Edits to an antibody Fv against a DUF6228 family protein from Pseudomonadaceae

Target sequence: MFAIHSTESGNTLIFDDVQGDYFSVCFSSSAQSVKREVWAYTDAYGLANLFEYLASHELPWQTSEKWESIEGEFMLEATCNYRGIVNFKVSISNLGITEPWKFEGNICTELGQLPALAKSARQFFGVSAG

Starting Fv: VH: QVQLQESGPGLVKPSETLSLTCTVSGFSVSDYVLHWVRQAPGKGLEWLGVIGKSGNTHYNTPFTSRLTISVDTSKNQFSLKLSSVTAADTAVYYCARSDDTTLDHWGQGTLVTVSS VL: EIVLTQSPDFQSVTPKEKVTITCRASQSVSKYLHWYQQKPDQSPKLLIKHATELVSGIPSRFSGSGSGTDFTLTINSLEAEDAATYYCQQSFNFPPTFGQGTKLEIK

This is the structural model for those sequences.
């Protein structure tokens, strides 16, 4: 299990149940919980690589850094403000069903937490085996 | 209502580039993951490659140096180019769309013969 | 890459009989195995997704079972129109791979 706990609220983003190129993601807040199976096909290590890249920043950055699943059911986008507050914008959707739905939410953390998150992501998703 | 249709030359000379276009209707090429699959006469299905919603491409290992998949959103089409063809590239070529990790809609297929 | 081996390669069958086709994966693919039907001179058609889920519009005589490495497609009462080649396909790991196919013919 790999979890991002908000430093600003009770919001969580949990990654679990890795099976091949699939994993489960769940966004939870006090008001709602959204769960989806995500196909990481073609880029199974992409999220671990994203967190490793984010953790390489000792200072706030100005760009938007993201990972998205090839079918678009999950997207994670990281930005950092001048105070070192990192915002993860989370998009989860199911568009291929009879009653489609979309969700967007946010989870904040701090720049100083990124090394621990990168370590946890690497342990959960793995890294490309050279 | 969802339809895919392959088009292109049925005959290609060895060493030249095979070029095919898939025209889609009932959905936008930018909203789905799009695949090319081929089937040599009397043989099974061979997956060639994919283009994702953001235009990212991934190719099966034997084709990484020869295959290009691209999309034209203004025409609602996506295409395949396979360079340096030989007789071994003679096949029926299918375009397909994926939904929920499966290839749920396929084109009719088009036979491409590589011959002098 | 994951190799899918189907059995049998070919089977001549009588209408109304029960038919089973197997697919064995070289490693576990969990539930991420799918079945396609390809009638002569036609494109493949998705029958079963995720090992057991019958696709909308597919006759209920078709069913799928299994998980991990061993999977079965069953046609409970064969119809003449079921004469086709059947393929399994895994989506568990890149690249997607297909089994070699099982051809059913009507006696």
């Amino acid at each position: 299990m790999f979890a991002i706990h908000s430093t600003e609220s009770g919001n969580t983003l949990i990654f679990d149940d890795v099976q091949g190129d699939y994993f489960s993601v769940c966004f939870s807040s006090s008001a709602q919980s959204v769960k989806r199976e995500v196909w990481a096909y073609t880029d199974a290590y992409g999220l671990a690589n994203l967190f490793e890249y984010l953790a390489s920043h000792e200072l706030p950055w100005q760009t938007s850094e993201k990972w998205e699943s090839i079918e678009g059911e999950f997207m994670l986008e990281a930005t950092c403000n001048y105070r070192g507050i990192v915002n993860f914008k989370v998009s989860i959707s199911n568009l291929g069903i009879t009653e489609p739905w979309k969700f967007e939410g946010n989870i904040c953390t701090e720049l100083g937490q990124l090394p621990a998150l990168a370590k946890s992501a690497r342990q959960f998703f793995g890294v490309s085996a050279g | 209502q969802v339809q895919l249709q392959e088009s292109g030359p049925g005959l290609v000379k060895p060493s030249e580039t095979l070029s095919l276009t898939c025209t889609v209707s009932g959905f936008s090429v930018s909203d789905y993951v799009l695949h090319w699959v081929r089937q040599a006469p009397g043989k099974g299905l061979e997956w060639l490659g994919v283009i994702g919603k953001s235009g990212n491409t991934h190719y099966n290992t034997p084709f990484t140096s020869r295959l290009t998949i691209s999309v034209d959103t203004s025409k609602n089409q996506f295409s395949l180019k396979l360079s340096s063809v030989t007789a071994a590239d003679t096949a029926v070529y299918y375009c397909a769309r994926s939904d929920d990790t499966t290839l749920d809609h396929w084109g009719q297929g088009t036979l491409v013969t590589v011959s002098s | 890459e994951i190799v899918l081996t189907q059995s049998p390669d070919f089977q001549s069958v009588t209408p109304k009989e029960k038919v089973t086709i197997t697919c064995r994966a070289s490693q576990s693919v969990s539930k991420y195995l799918h079945w396609y039907q390809q009638k002569p001179d036609q494109s493949p058609k998705l029958l079963i997704k995720h090992a057991t889920e019958l696709v909308s519009g597919i006759p209920s005589r078709f069913s799928g079972s299994g998980s991990g490495t061993d999977f079965t497609l069953t046609i409970n009462s064969l119809e003449a129109e079921d004469a086709a080649t059947y393929y399994c396909q895994q989506s568990f790991n890149f690249p997607p791979t297909f089994g070699q196919g099982t051809k059913l013919e009507i006696k």

The site spans strand residues Tyr22, Glu37 and Trp39 and loops carrying Gln19 to Asp21, Tyr41, Thr42, Ile70 and Glu71. Target residues have no prefix, while H: and L: mark the binder's heavy and light chains, each numbered sequentially. All structures are modeled, so every binding effect is a prediction rather than a measurement.

(1) L:Ser91→Trp/L:Pro96→Leu replaces a CDR-L3 serine hydrogen-bonded to Tyr22 and Trp39 and a proline resting against Tyr41. The pair is a predicted loser against the starting design. No reliable pose emerges, but tryptophan may be too large here.

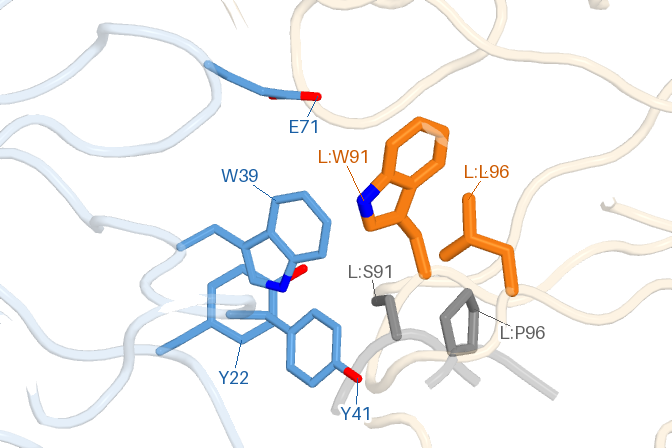
L:Ser91→Trp/L:Pro96→Leu near Tyr22, Trp39 and Tyr41, with old side chains gray, new ones orange and target residues blue. The close-ups each come from a single predicted structure, whose polar contacts are dashed; some don't hold up in repeat predictions, and the text doesn't count them.

(2) H:Lys53→Tyr/H:Thr101→His changes a CDR-H2 lysine bonded to the Glu71 backbone and a CDR-H3 threonine touching Tyr22, Trp39 and Glu71. The pair confers improved predicted binding and becomes the running best. Tyrosine lies against Glu71 and Gly72, while histidine keeps the threonine's contacts except its Tyr22 hydrogen bond. Broader ring packing may explain the gain.

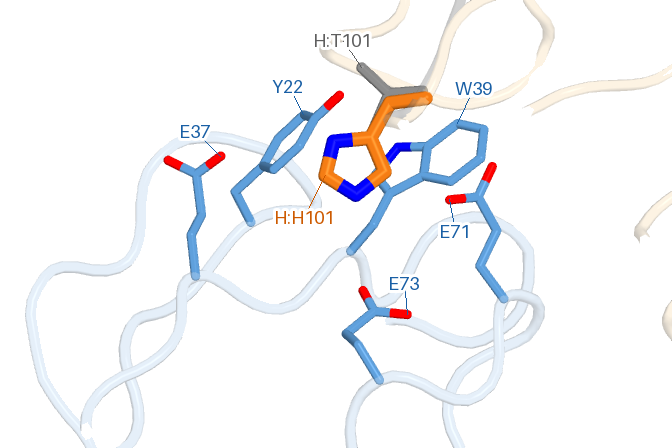
H:Thr101→His near Tyr22, Trp39 and Glu71.

(3) H:Gly52→Tyr/H:His101→Met alters a CDR-H2 glycine grazing Ile70 and the histidine against Tyr22 and Trp39. The modeled interface binds far worse. Its geometry is uncertain, so crowding by tyrosine and loss of the histidine ring are only possible causes.

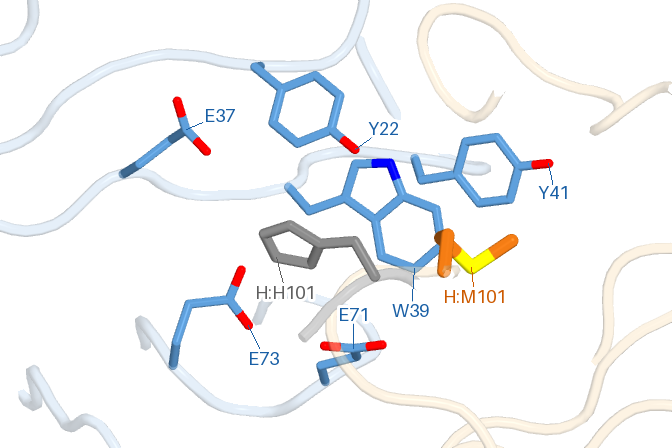
H:His101→Met, overlaid on the earlier design's pose, near Tyr22, Trp39 and Glu71.

(4) H:Tyr53→Val/H:His58→Asn shrinks the tyrosine against Glu71 and Gly72 and a CDR-H2 histidine bonded to Thr42. Predicted affinity holds steady, and the edits are not kept. Valine touches Glu71 and forms a backbone bond with Ile70, while asparagine bonds to the Thr42 backbone. These contacts may offset a lost bond between H:Ser98 and Glu71.

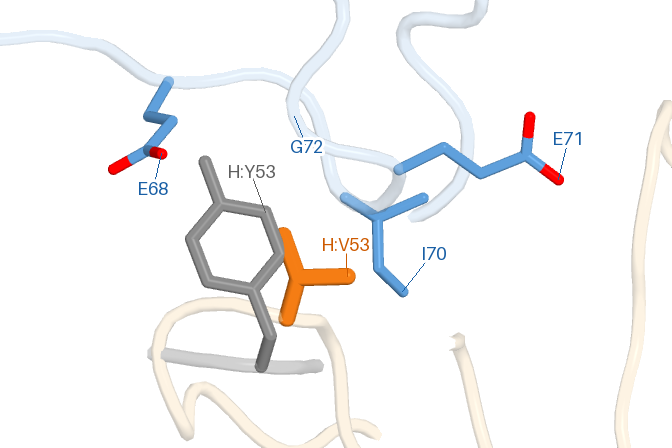
H:Tyr53→Val near Ile70, Glu71 and Gly72.

(5) H:Asn56→Tyr/L:Pro95→Phe places aromatic rings at positions that only brush Ile70 and Tyr41, respectively. The variant shows much poorer predicted binding. No dependable pose explains this, although the proline may be needed to shape CDR-L3.

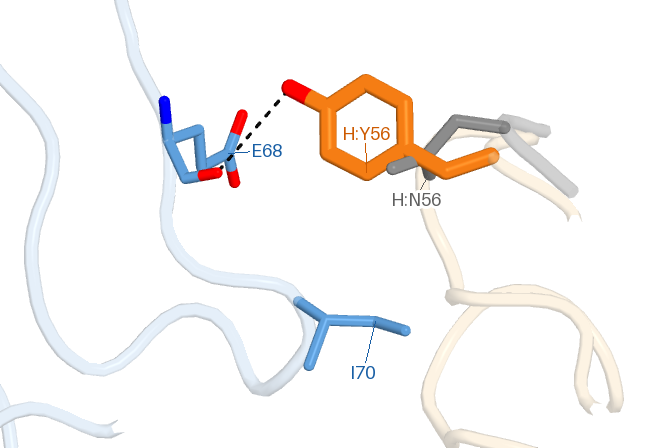
H:Asn56→Tyr near Glu68 and Ile70.

(6) H:Val33→Lys/H:Ser98→Arg replaces a CDR-H1 valine against Ile70 and Glu71 and a CDR-H3 serine bonded to Glu71. The pair is a loser for predicted binding. Arginine forms a salt bridge with Glu71, but lysine makes little contact, and H:His101 loses its Trp39 packing and Glu71 bond. The long side chains probably disrupt more than the charge pairing repays.

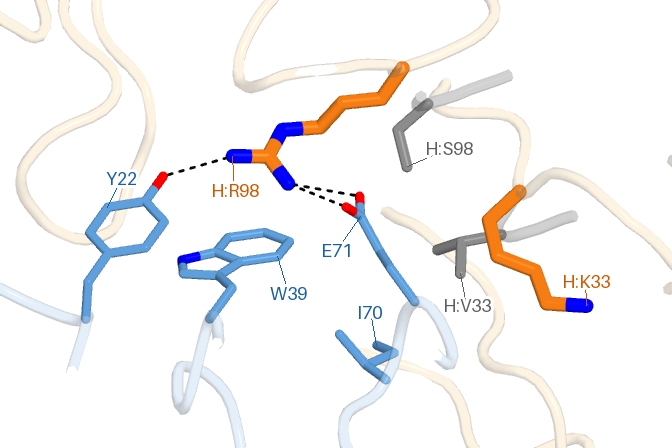
H:Val33→Lys/H:Ser98→Arg near Trp39, Ile70 and Glu71.

(7) H:Val33→Ala/H:Asp99→Leu changes the same valine and a CDR-H3 aspartate that skims Glu71 and Gly96. Judged against the running best, the pair confers improved predicted binding and is carried forward. Alanine retains both valine contacts, leucine settles against Gly96, and three backbone hydrogen bonds appear elsewhere. The loops may now sit closer to the target.

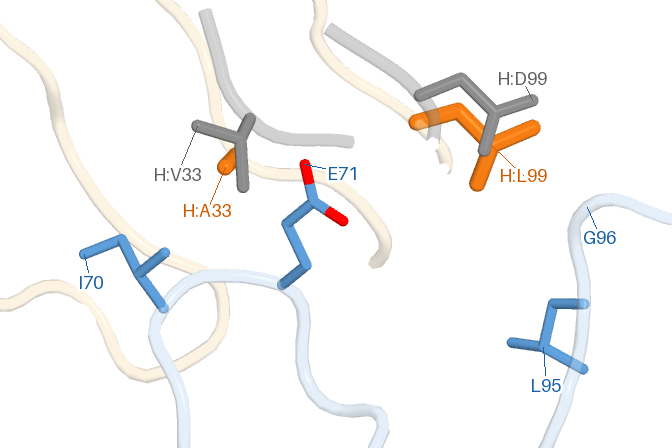
H:Val33→Ala/H:Asp99→Leu near Ile70, Glu71 and Gly96.

(8) H:Ser98→Ile/L:Tyr32→Gly replaces the serine bonded to Glu71 and a CDR-L1 tyrosine that contacts Tyr22 and bonds to Glu37. The interface is predicted to bind worse. Isoleucine touches Trp39 and Glu71 without a hydrogen bond, and glycine makes no lasting contact. Removing hydroxyl partners from two carboxylates is a plausible cost.

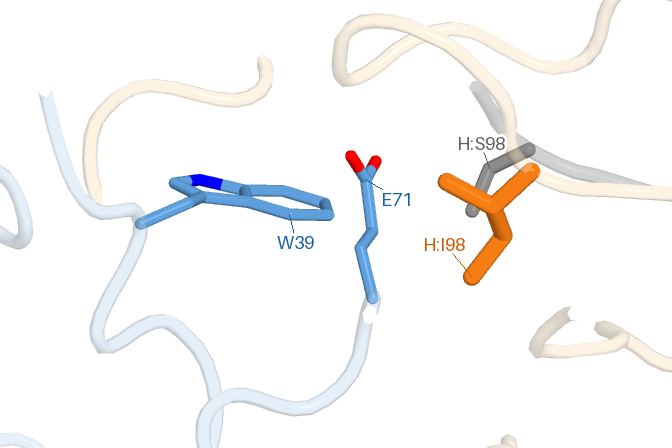
H:Ser98→Ile near Trp39 and Glu71.

(9) L:Ser91→Gln/L:Pro96→Leu revisits the serine bonded to Tyr22 and Trp39 and the proline against Tyr41. Computed affinity is essentially unchanged, and the running best stands. Glutamine keeps the Trp39 packing and a backbone bond to Tyr22, while leucine contacts Tyr41 and adds a backbone bond to it. This tolerance of leucine points to tryptophan as the likelier problem in variant 1.

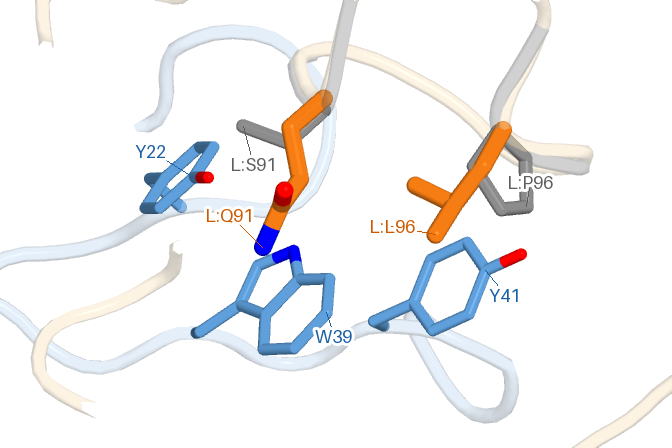
L:Ser91→Gln/L:Pro96→Leu near Tyr22, Trp39 and Tyr41.

(10) L:Ser30→Phe/L:Tyr32→Val replaces CDR-L1 residues hydrogen-bonded to Gln19 and Glu37, respectively. The variant shows poorer predicted binding. Phenylalanine lies against Gln19 and valine against Tyr22, but both bonds vanish, as do those from L:Ser91 to Tyr22. Nonpolar contact appears to be a poor substitute here.

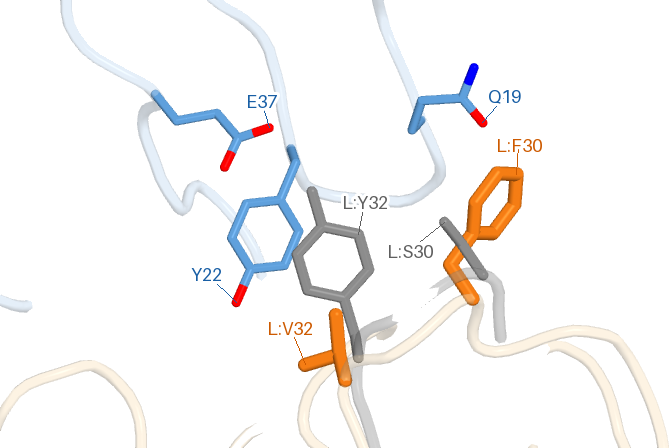
L:Ser30→Phe/L:Tyr32→Val near Gln19, Tyr22 and Glu37.

(11) H:Leu99→Asp/L:Tyr32→Trp reverts the leucine against Gly96 and enlarges the tyrosine against Tyr22 and Glu37. The pair is a predicted loser for binding. Aspartate bonds to the Gly96 backbone, and tryptophan preserves the packing but not the Glu37 hydrogen bond. That loss, or the cost of partly burying aspartate, may outweigh a new salt bridge from H:Asp100 to Arg36.

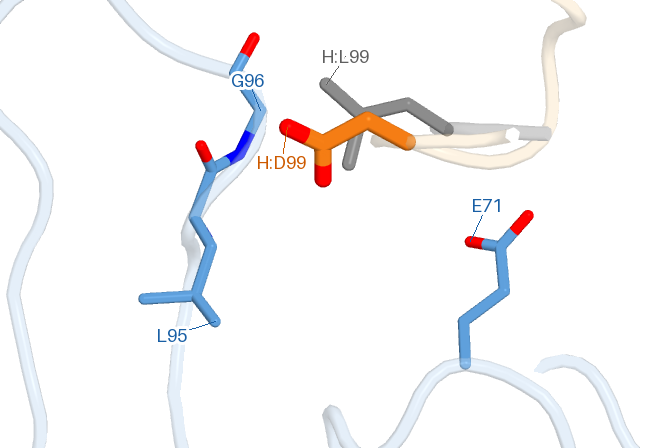
H:Leu99→Asp near Glu71, Leu95 and Gly96.

(12) H:Tyr32→Gly/L:Ser91→Gln changes a CDR-H1 tyrosine with no stable target contact and the serine bonded to Tyr22 and Trp39. The pair confers improved predicted binding and becomes the running best. Glycine bonds to Glu71 backbone to backbone, and glutamine behaves as in variant 9. H:His35 now meets Trp39, and H:Asp100 pairs with Arg36. Glycine may let its loop approach more closely, although neither edit is tested alone.

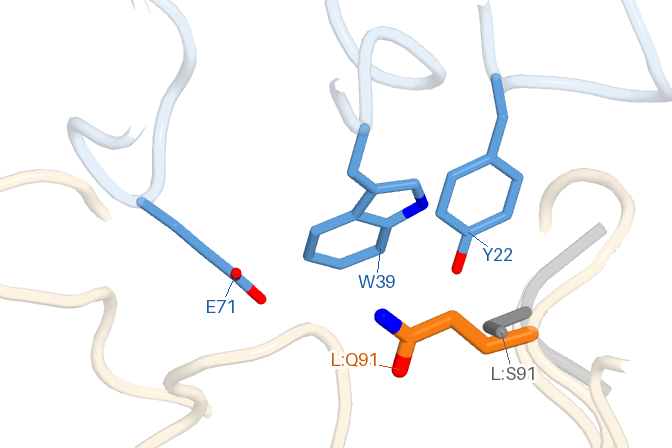
L:Ser91→Gln near Tyr22, Trp39 and Glu71.

(13) H:Gly32→Tyr/H:Ser54→Asn reverts the glycine bonded to Glu71 and changes a CDR-H2 serine grazing Glu68. The modeled interface binds worse. Asparagine bonds to Glu68, but tyrosine again lacks a stable contact, and the H:His35 packing and H:Asp100 salt bridge disappear. This reversal suggests that glycine supports those interactions.

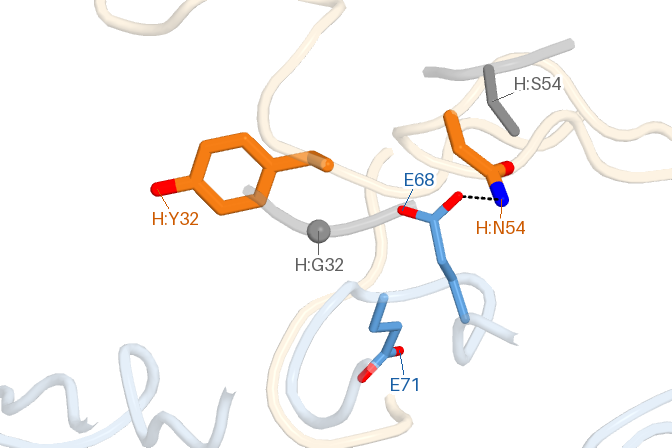
H:Gly32→Tyr/H:Ser54→Asn near Glu68 and Glu71.

(14) H:Asn56→Trp/H:Asp100→Trp replaces an asparagine now against Ile70 and the aspartate engaging Arg36, Asn94 and Gly96. With these edits, predicted affinity falls. H:Trp56 contacts Glu68 instead, while H:Trp100 lies against Arg36 and still bonds to Asn94. The added packing probably cannot replace the salt bridge and the Ile70 contact.

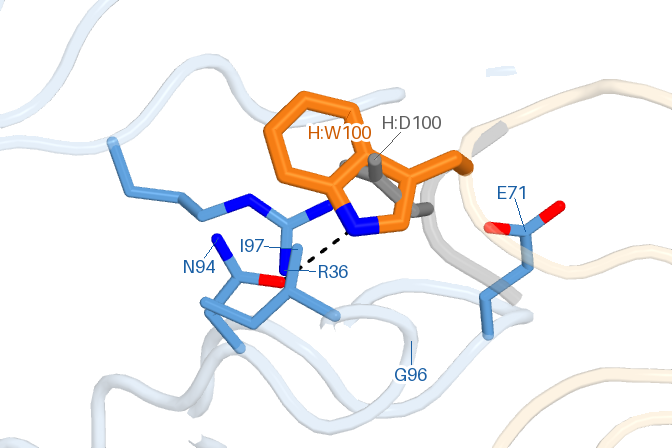
H:Asp100→Trp near Arg36, Glu71 and Asn94.

(15) H:Gly32→Ile/H:Leu99→Tyr enlarges the glycine bonded to Glu71 and the leucine against Leu95 and Gly96. The variant shows poorer computed binding. Isoleucine finds no steady partner, tyrosine shifts to Gly96 and Ile97, and H:Asp100 loses its bonds to Arg36 and Asn94. As in variant 13, a side chain at H:32 may disturb CDR-H3.

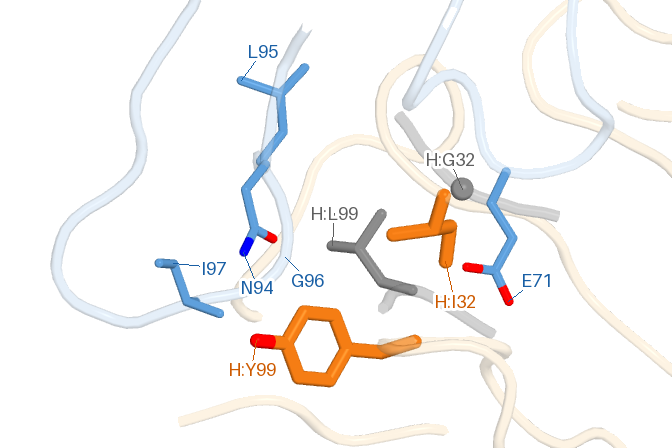
H:Gly32→Ile/H:Leu99→Tyr near Glu71, Gly96 and Ile97.

(16) H:Leu99→Phe/L:Ser30→Ala alters the same leucine and the serine bonded to Gln19. The pair is predicted to lose to the running best. Phenylalanine keeps the leucine's contacts, but alanine scarcely reaches Gln19, and H:Asp100 loses its Asn94 bond and Gly96 packing. Either missing hydrogen bond could contribute.

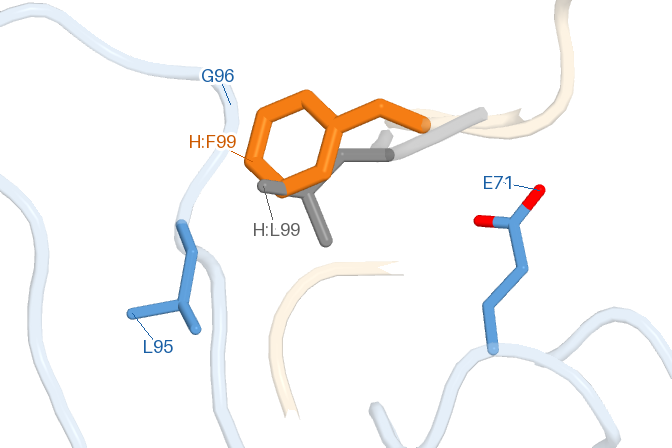
H:Leu99→Phe near Glu71, Leu95 and Gly96.

(17) H:Tyr53→Arg/H:His58→Ala replaces a tyrosine that no longer holds a steady contact and the histidine against Thr42. The pair confers improved predicted binding and is kept. Arginine forms a salt bridge with Glu68, alanine fits against Tyr41 and Thr42, and H:Asn56 bonds to Thr42. These gains appear to outweigh losses that include the backbone bond of H:Gly32.

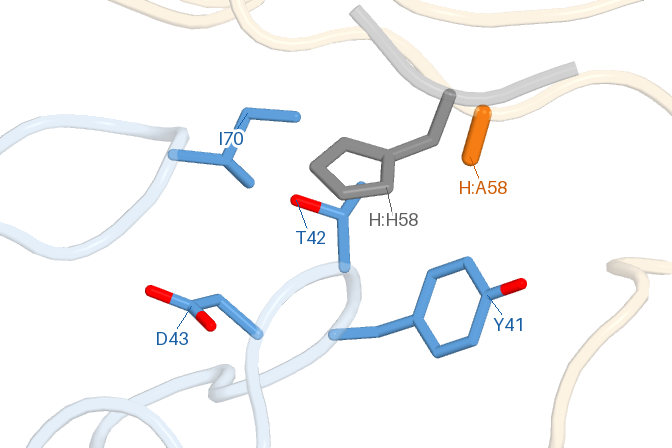
H:His58→Ala near Tyr41, Thr42 and Ile70.

Variant 17 is the best design overall, with a confidently modeled interface and far better predicted binding than the start. It carries H:Tyr32→Gly/H:Val33→Ala/H:Lys53→Arg/H:His58→Ala/H:Asp99→Leu/H:Thr101→His/L:Ser91→Gln.

Final Fv: VH: QVQLQESGPGLVKPSETLSLTCTVSGFSVSDGALHWVRQAPGKGLEWLGVIGRSGNTAYNTPFTSRLTISVDTSKNQFSLKLSSVTAADTAVYYCARSLDHTLDHWGQGTLVTVSS VL: EIVLTQSPDFQSVTPKEKVTITCRASQSVSKYLHWYQQKPDQSPKLLIKHATELVSGIPSRFSGSGSGTDFTLTINSLEAEDAATYYCQQQFNFPPTFGQGTKLEIK

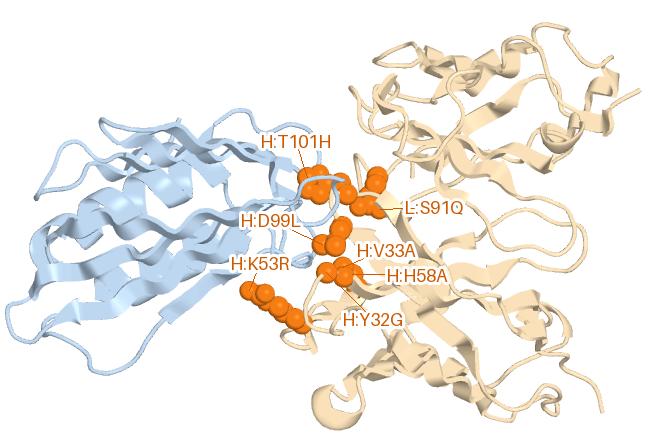
The final complex, with the target pale blue, the binder pale orange and side chains that differ from the start as orange spheres.

Because all edits come in pairs, preferences at single positions are inferences. Around Ile70 and Glu71, the predictions favor small residues: glycine at H:32, alanine at H:33 and a hydrogen-bonding serine at H:98. They favor complementary charges at H:Arg53, facing Glu68, and H:Asp100, facing Arg36. Packing comes from H:Leu99 on Leu95 and Gly96, H:His101 on Tyr22, H:Ala58 on Tyr41 and Thr42, and glutamine or serine at L:91 on Trp39. The unedited L:Phe92 and L:Phe94 cover Gln19 to Asp21 and Tyr41.

The predictions also favor keeping the hydroxyls of L:Ser30 and L:Tyr32 for Gln19 and Glu37. They disfavor long cationic side chains at H:33 and H:98 together, and every variant placing an aromatic residue at H:52, H:56, H:99, H:100, L:91 or L:95. On this surface, a new contact appears to help only when it costs little of the surrounding polar network.